# Designing an antibody Fv against a plasmid stabilization system protein

The target is a plasmid stabilization system protein from Actinomycetes, or possibly one domain of it: MSWTVWTEEIPAQTVLDMPVDLRRKTANFLRALAIEAGGAINLGRKPPGDAMDDFEVRYSLEVPGEPVIIEYMIMREAKEIRVSVLVWFH

The starting Fv, numbered sequentially along each chain: VH: EVQLVESGGGLIQPGGSLRLSCSASEFNISYSALTWVRQAPGKGLEWVSIIRARGSTYYADSVKGRFSISRDDSRNTLYLQMNSLRAEDTAVYYCARSMFRISFDNIPAALSIWGQGTMVTVSS VL: QSALTQPPSASGSPGQSVTISCTGTRSDVDLVNYLSWYQQHPGKAPKLIISEVSNRLSGVPARFSGSKSGNRASLTVSGLQTEDEADYYCSSGNLGENRQVFGTGTKVTVL

Predicted structure:
């Protein structure tokens, strides 16, 4: 089963406030991120981004070419990522 | 594991007050939209109240003016203050966390994590 | 005001299919677009099983599927098993709404 993405409220509101093109790019990026993170976990490889703790469950990365930074958590049992922080610099 | 645990239920007379607590573990409630849902014995689910991450609160008409939702971020705990209780407030009370899906045209919400519930009985 | 109506009960024998409808009023058409399904066994809290009409959560058996047409959503349980005996609720909400709207609930009995 492919991995999916859930977000907390504030990241979701930030995405909703974006211009349509950036919202679309960010939504597509998050969907792809969940698949890539799931693939990495299944292969015993590092998920995308920079680990934010020694437990290797929280990661941070920038949406390529966009002023958006994302922090997400790996939820192995649920086969999903959860976005806890999303910052849009504008 | 991510959990929500309710407490504070019990037997109370009409007109009385109770405060329910919902303790969260392994996530920070300050980023979350948190909801109370109740279920009278043998009945369906009824939305009661929500506190949004930025602090806005909303209530079902049936409890507006009598119930107050709040949270203490330092204790990672959600509260429901229930005043002027009536027999029809008898129910199991659940706390739940909203999670969101991001799509092109909308941001659907679902209650992804639920507590086990705490029973409130309002009876003479 | 807003409401999602479900049949009060549905039943089937093991291996059969059961379909539960969830119907909005005309004012609830958009609510059906954001619909989720919850399963509740007796004495237990509800459990989210389907989000966004048809997206099955991890760990939910493939025999559960969701769909919609117009102002009606459906949960289908194909290959019904005894552990599927439970109450089922549809529900709808989105970020712009401050409340979850719950369906009236359906008790599924396995004969």
């Amino acid at each position: 089963m492919s991995w999916t993405v859930w977000t907390e409220e504030i990241p979701a509101q930030t995405v909703l406030d974006m211009p349509v093109d950036l919202r679309r790019k960010t939504a597509n990026f998050l969907r792809a991120l969940a698949i890539e993170a799931g693939g990495a976990i299944n292969l015993g490889r590092k998920p995308p981004g920079d680990a934010m703790d020694d437990f290797e469950v929280r990661y941070s990365l920038e949406v390529p070419g966009e002023p958006v930074i994302i922090e997400y958590m790996i939820m192995r049992e649920a086969k999903e990522i959860r976005v806890s922080v999303l910052v849009w610099f504008h | 594991e991510v959990q929500l645990v309710e407490s504070g239920g019990g037997l109370i007379q009409p007109g009385g007050s109770l405060r329910l607590s919902c303790s969260a573990s392994e996530f920070n409630i300050s980023y979350s939209a948190l909801t109370w849902v109740r279920q009278a014995p043998g009945k369906g689910l009824e939305w009661v109240s929500i506190i949004r991450a930025r602090g806005s609160t909303y209530y079902a008409d049936s409890v507006k003016g009598r119930f107050s939702i709040s949270r203490d971020d330092s204790r990672n705990t959600l509260y429901l203050q229930m005043n002027s209780l009536r027999a029809e407030d008898t129910a199991v009370y659940y706390c739940a966390r909203s999670m969101f899906r991001i799509s092109f045209d909308n941001i659907p919400a679902a209650l992804s994590i639920w507590g086990q519930g705490t029973m409130v009985t309002v009876s003479s | 005001q807003s409401a999602l109506t479900q049949p009060p009960s549905a039943s089937g024998s093991p291996g059969q299919s059961v379909t539960i409808s969830c119907t909005g009023t005309r004012s609830d058409v958009d609510l059906v677009n954001y619909l989720s399904w919850y399963q509740q066994h007796p004495g237990k809290a509800p459990k989210l099983i389907i989000s966004e009409v048809s997206n099955r959560l991890s760990g939910v058996p493939a025999r559960f599927s969701g769909s919609k047409s117009g102002n009606r959503a459906s949960l289908t349980v194909s290959g019904l098993q005894t552990e599927d005996e439970a109450d089922y609720y549809c529900s709808s909400g989105n970020l712009g709404e401050n409340r979850q709207v719950f369906g009236t609930g359906t008790k599924v009995t396995v004969l």

All structures and binding outcomes here are computer predictions, not measurements.

Variant 1. VH F100N, in CDR-H3, is predicted to weaken binding greatly, and the starting design remains the baseline. VH Phe100 forms a backbone-to-backbone hydrogen bond with target Thr7 and lies against target Glu8, Glu9 and Ala12. With asparagine, no reliable bound arrangement emerges. A small polar group probably cannot replace the ring's broad packing surface.

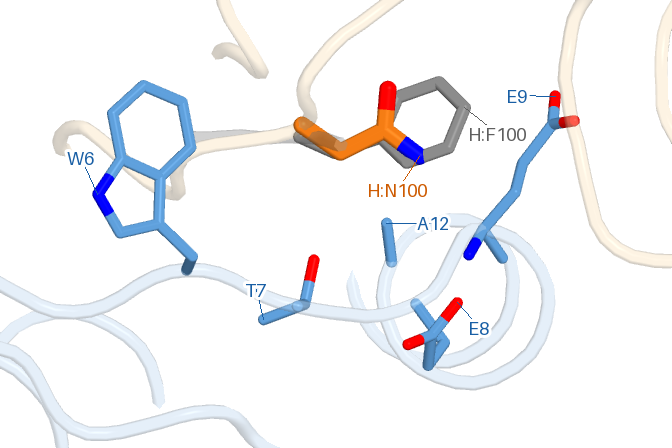
VH F100N near target Thr7, Glu8, Glu9 and Ala12, with the old side chain gray, the new one orange and target residues blue. Only one of the repeated predictions is pictured each time, with dashes for its possible hydrogen bonds; the description keeps to bonds found in a majority of the models.

Variant 2. VH A110G + VL L95A is computed to be strongly unfavorable and is discarded. VH Ala110 in CDR-H3 loses its contact with target Trp6, and VL Leu95 in CDR-L3 no longer covers target Ala12, Gln13 and Leu16. VH Arg101 also loses its hydrogen bonds to the target. Both replacements remove nonpolar surface, so either could be responsible.

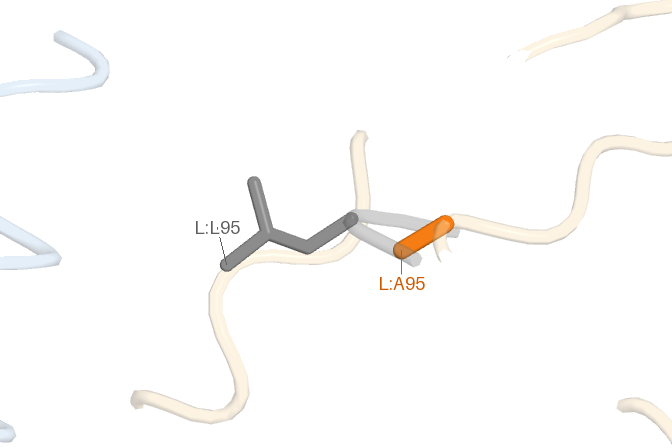
VL L95A, with the old binder laid onto the new pose and no target residue near enough to draw.

Variant 3. VH M99F + VL L95I is predicted to weaken binding, so the baseline stands. In CDR-H3, VH Phe99 retains methionine's contacts with target Trp6 and Arg82 but misses Thr7. VL Ile95 reaches the same helical residues as leucine. The rigid ring may fit less well than flexible methionine, although isoleucine's different branching could also matter.

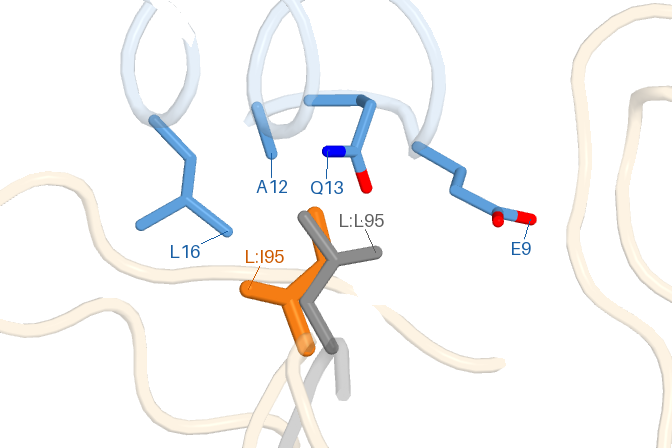
VL L95I beside target Glu9, Ala12, Gln13 and Leu16.

Variant 4. VH I102L + VL S51G brings a large predicted weakening and is dropped. At VH 102 in CDR-H3, leucine keeps target Thr7 and Val15 but trades Ala27 for Leu30. In the VL framework, glycine gives up Ser51's contact with target Trp6. VH Arg101 and Phe104 lose contacts too, suggesting a shift of the loop that cannot be assigned to either replacement alone.

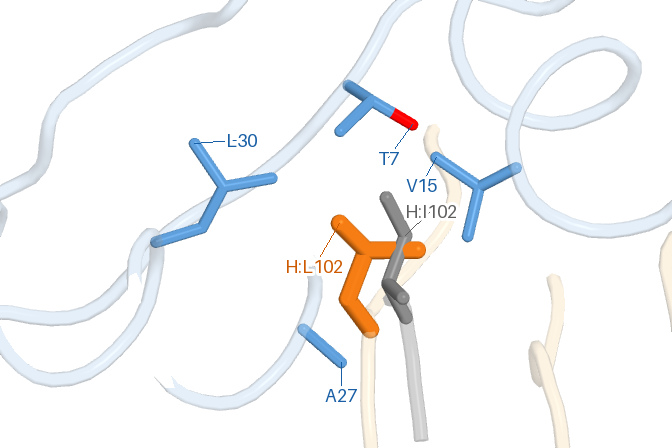
VH I102L among target Thr7, Val15, Ala27 and Leu30.

Variant 5. VH R101Q + VL L57G is computed to be favorable and becomes the baseline. In CDR-H3, VH Gln101 stays against target Trp6 but lacks arginine's hydrogen bonds to target Thr4 and the Val5 backbone. VL 57, in CDR-L2, makes no lasting contact before or after. Neighboring VL Ser58 gains a hydrogen bond to the target Ala78 backbone, and VH Ile102 reaches target Leu30, while VH Arg97 loses its salt bridge to target Glu8. These mixed changes do not clearly explain the gain.

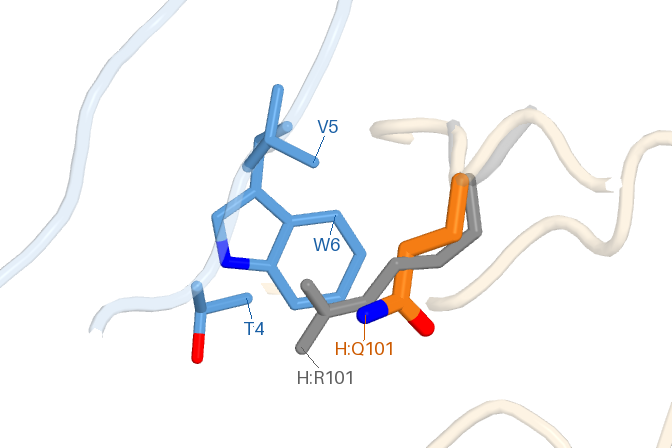
VH R101Q alongside target Thr4, Val5 and Trp6.

Variant 6. VH S32M + I107M is computed to be roughly neutral and is not retained. VH 32, in CDR-H1, only grazes target Glu8 with either side chain. In CDR-H3, VH Met107 keeps isoleucine's contacts with target Ala12 and Leu16 and adds Val15, which VH Ile102 gives up. The nonpolar coverage seems to be redistributed more than increased.

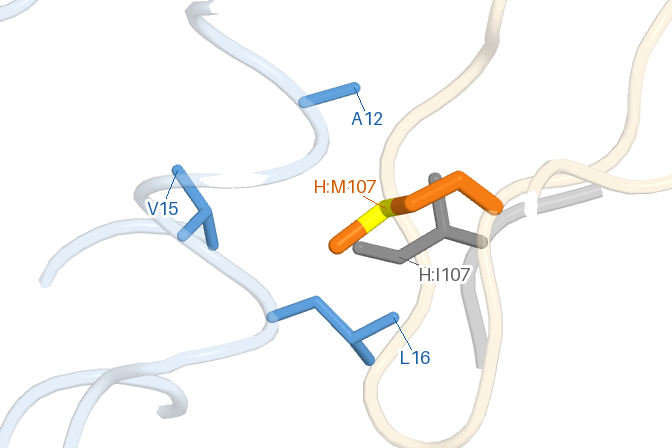
VH I107M facing target Ala12, Val15 and Leu16.

Variant 7. VH F104P, in CDR-H3, is predicted to strengthen binding and is carried forward. The baseline's phenylalanine rests on target Asn28 and Arg31, whereas proline sits against Arg24 and Ala27 of the same helix. Target Arg31 gains a hydrogen bond with the VH Ile102 backbone and a salt bridge with VL Glu52. Proline may stiffen the loop in a useful shape, and removing the bulky aromatic ring may free Arg31 for these partners.

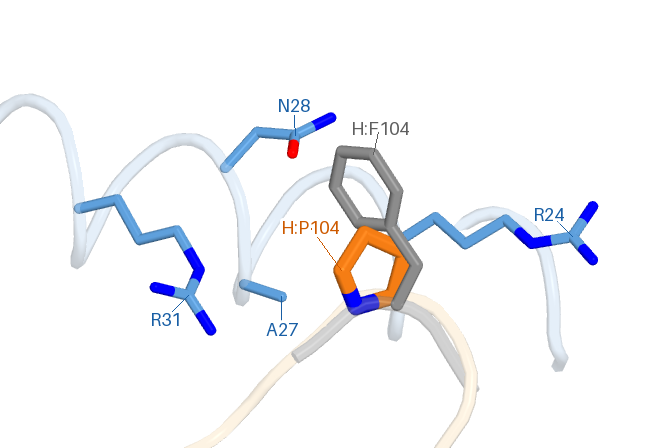
VH F104P near target Arg24, Ala27, Asn28 and Arg31.

Variant 8. VH D105Y, also in CDR-H3, is computed to be unfavorable, leaving the baseline unchanged. VH Asp105 forms a salt bridge with target Arg24. Tyrosine still touches that arginine but has no negative charge to offer, which suggests that charge pairing is worth more here than packing.

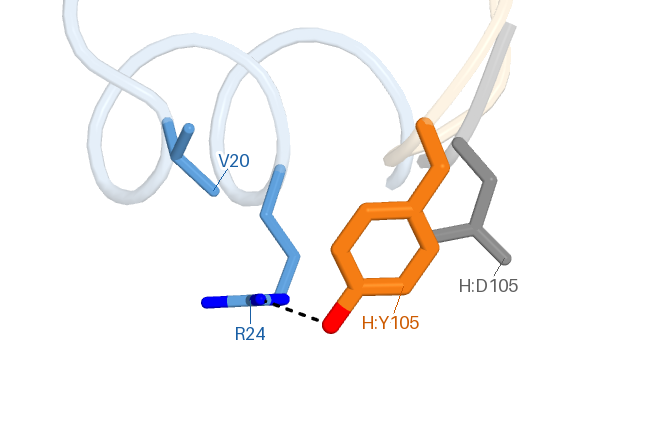
VH D105Y next to target Val20 and Arg24.

Variant 9. VH Q101V + I102Q is predicted to weaken binding sharply and is set aside. VH Val101 still contacts target Trp6. VH Gln102 gains a hydrogen bond to target Thr7, but loses isoleucine's contact with target Val15 and its backbone hydrogen bond to Arg31. Placing a polar amide by target Ala27 and Leu30 is plausibly costly, though the valine may contribute.

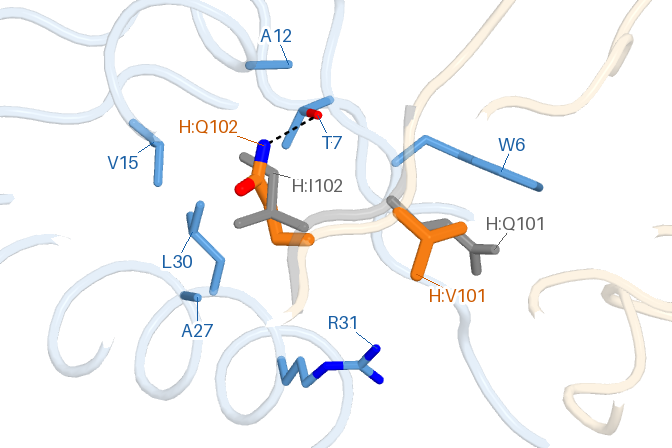
VH Q101V + I102Q with target Trp6, Thr7, Val15, Ala27, Leu30 and Arg31.

Variant 10. VH A53L + VL S58N is computed to be highly unfavorable and is not kept. In CDR-H2, VH Leu53 preserves alanine's backbone hydrogen bond to target Glu9 and its packing against Glu9 and Ile10. VL Asn58 still touches target Ala78 but lacks serine's hydrogen bond, and the VH Ile102 backbone lets go of target Arg31. The lost bonds may account for the decline, as may crowding by the larger leucine.

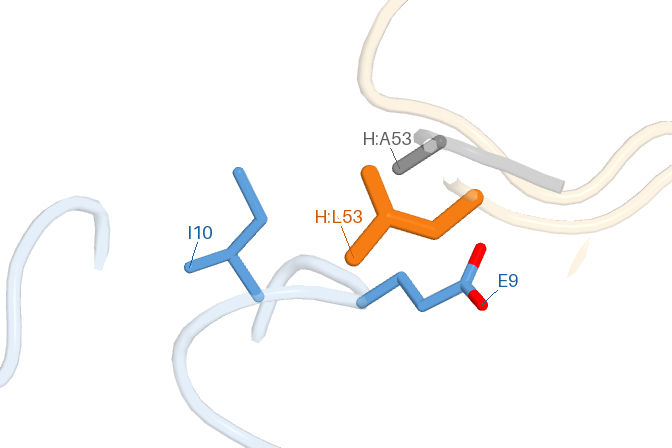
VH A53L against target Glu9 and Ile10.

Variant 11. VH A53E is predicted to weaken binding, and alanine stays. Glutamate still lies against target Glu9 and Ile10, but the backbone hydrogen bond to Glu9 disappears and the negative side chains come close together. Repulsion is a likely cause. Together with variant 10, this hints that the position suits a small, uncharged residue.

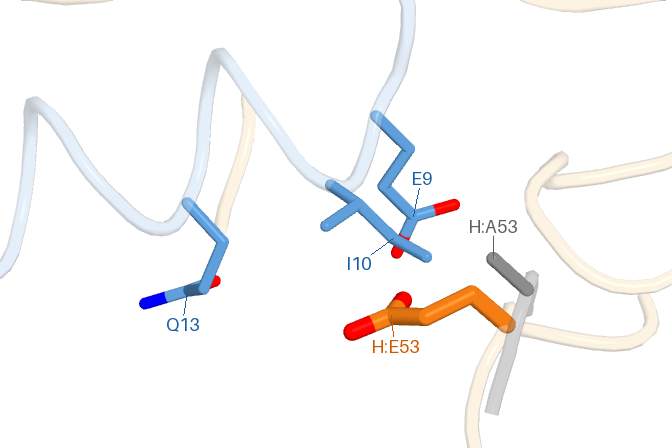
VH A53E near target Glu9, Ile10 and Gln13.

Variant 12. VH A33G + F100Y is computed to be favorable, giving a new baseline. In CDR-H1, VH Gly33 keeps alanine's backbone hydrogen bond to target Glu9. VH Tyr100 retains the backbone pairing with target Thr7 and packing against Glu9 and Ala12, loses Glu8, and adds a hydrogen bond to Glu9. VH Arg54 in CDR-H2 now meets target Gln13 and forms a salt bridge with Asp17. A ring bearing a hydroxyl seems well suited to this site, but the glycine may share the credit.

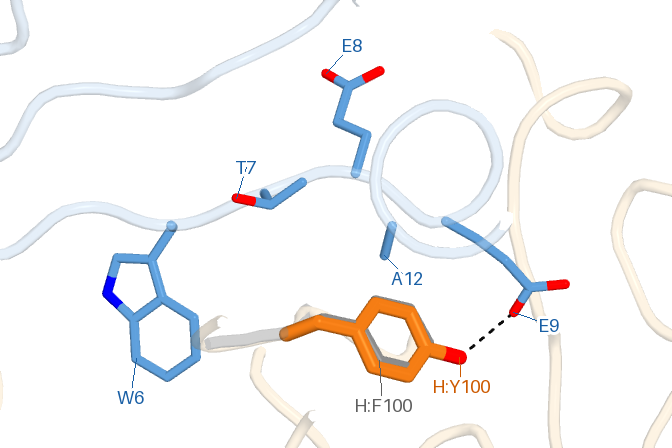
VH F100Y beside target Thr7, Glu8, Glu9 and Ala12.

Variant 13. VH S32F leaves predicted binding about the same and is not adopted. Serine only brushes target Glu9, whereas phenylalanine settles against Glu8. Meanwhile, VH Met99 loses target Thr7. As in variant 6, extra bulk at VH 32 brings no evident benefit.

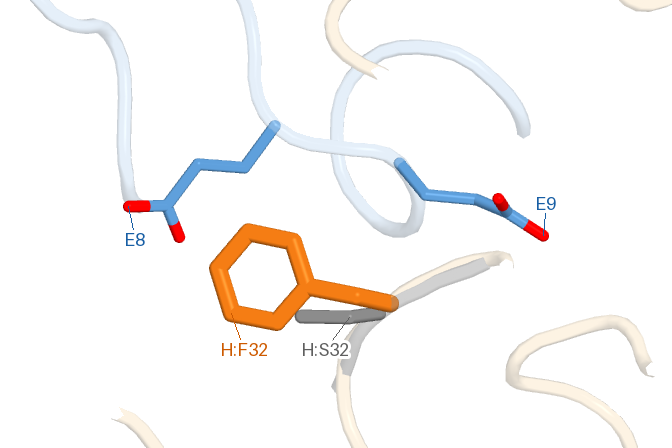
VH S32F near target Glu8 and Glu9.

Variant 14. VH R54L + Y100M is computed to be very unfavorable, and the baseline holds. VH Leu54 touches target Ile10, giving up arginine's contact with Gln13 and salt bridge to Asp17. VH Met100 maintains the backbone pairing with target Thr7 and similar packing, but lacks tyrosine's hydrogen bond to Glu9. Each replacement removes a partner for an acidic target residue, and their costs cannot be separated.

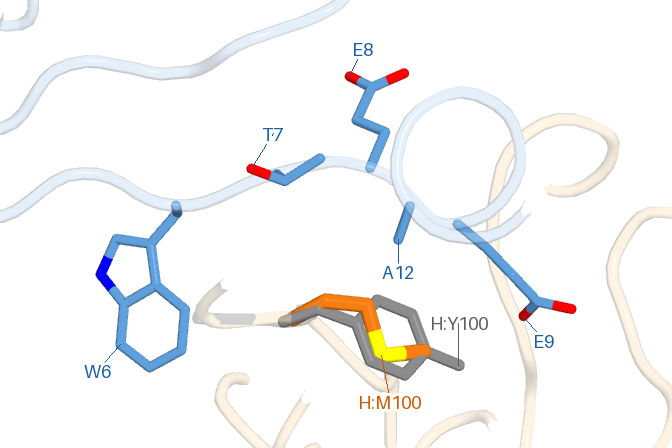
VH Y100M beside target Thr7, Glu9 and Ala12.

Variant 15. VH I107L + VL S51N is predicted to weaken binding and is left behind. VH Ile107 spans target Ala12, Val15 and Leu16, but leucine reaches only Leu16. VL Asn51 contacts target Trp6 as serine does, and VH Pro104 slips off target Ala27. Reduced coverage of the helix is a plausible cause, though the asparagine is not tested alone.

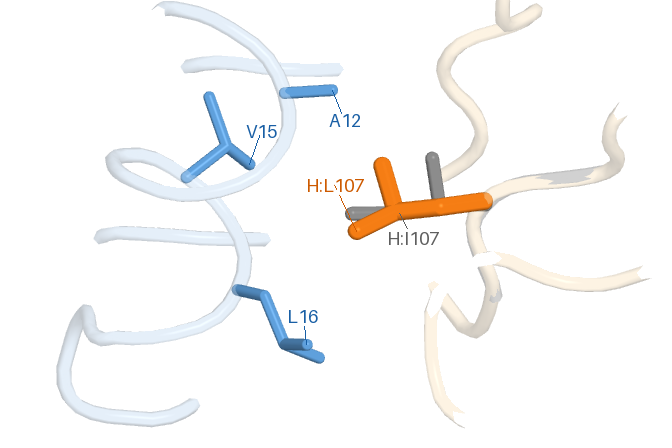
VH I107L facing target Ala12, Val15 and Leu16.

Variant 16. VH Q101H + S112T, both in CDR-H3, is predicted to strengthen binding and becomes the baseline. VH His101 remains against target Trp6 and restores a hydrogen bond to the Val5 backbone. VH Thr112 also reaches Trp6, where serine has no lasting target contact. The new bond and threonine's added methyl group may both help.

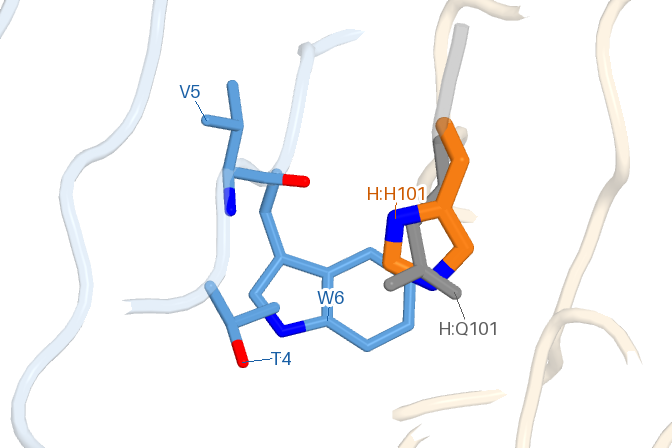
VH Q101H alongside target Thr4, Val5 and Trp6.

Variant 16 is the best design overall, with a confidently modelled interface and predicted binding far stronger than at the start. It carries VH A33G + F100Y + R101H + F104P + S112T and VL L57G.

Its sequence: VH: EVQLVESGGGLIQPGGSLRLSCSASEFNISYSGLTWVRQAPGKGLEWVSIIRARGSTYYADSVKGRFSISRDDSRNTLYLQMNSLRAEDTAVYYCARSMYHISPDNIPAALTIWGQGTMVTVSS VL: QSALTQPPSASGSPGQSVTISCTGTRSDVDLVNYLSWYQQHPGKAPKLIISEVSNRGSGVPARFSGSKSGNRASLTVSGLQTEDEADYYCSSGNLGENRQVFGTGTKVTVL

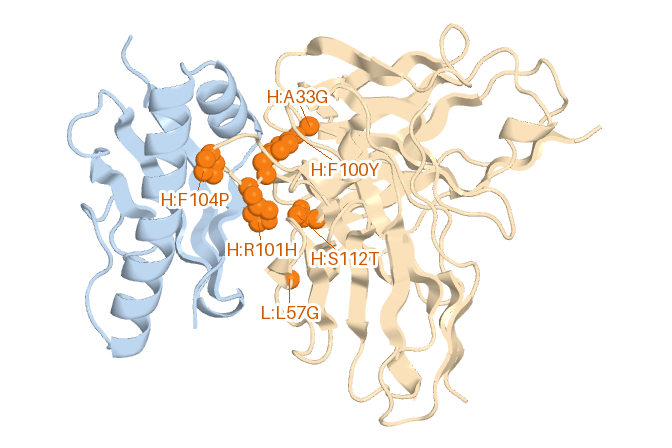
The whole final complex, with the target pale blue, the binder pale orange and side chains that differ from the start as orange spheres.

The predictions favor a binder whose CDR-H3 follows the target strand from Val5 to Thr7 and covers the nearby helices. At VH 100 they favor an aromatic residue that pairs with the Thr7 backbone, with tyrosine also bonding to target Glu9. They favor enclosing target Trp6 with VH Met99, His101, Ala110 and Thr112 and VL Leu48 and Ser51. The nonpolar surface of target Ala12, Val15, Leu16, Ala27 and Leu30 suits isoleucine at VH 102 and 107 and leucine at VL 95, with proline at VH 104. Around that core, they favor complementary charges, with VH Asp105 facing target Arg24 and VH Arg54 facing target Asp17, and small residues at VH 33 and 53 whose backbones bond to target Glu9.

Single replacements argue against asparagine at VH 100, a negative charge at VH 53 and losing the salt bridge at VH 105. Paired replacements suggest, less firmly, avoiding a polar residue at VH 102, trimmed side chains around target Trp6 and Leu16, and even swaps between leucine and isoleucine in the core.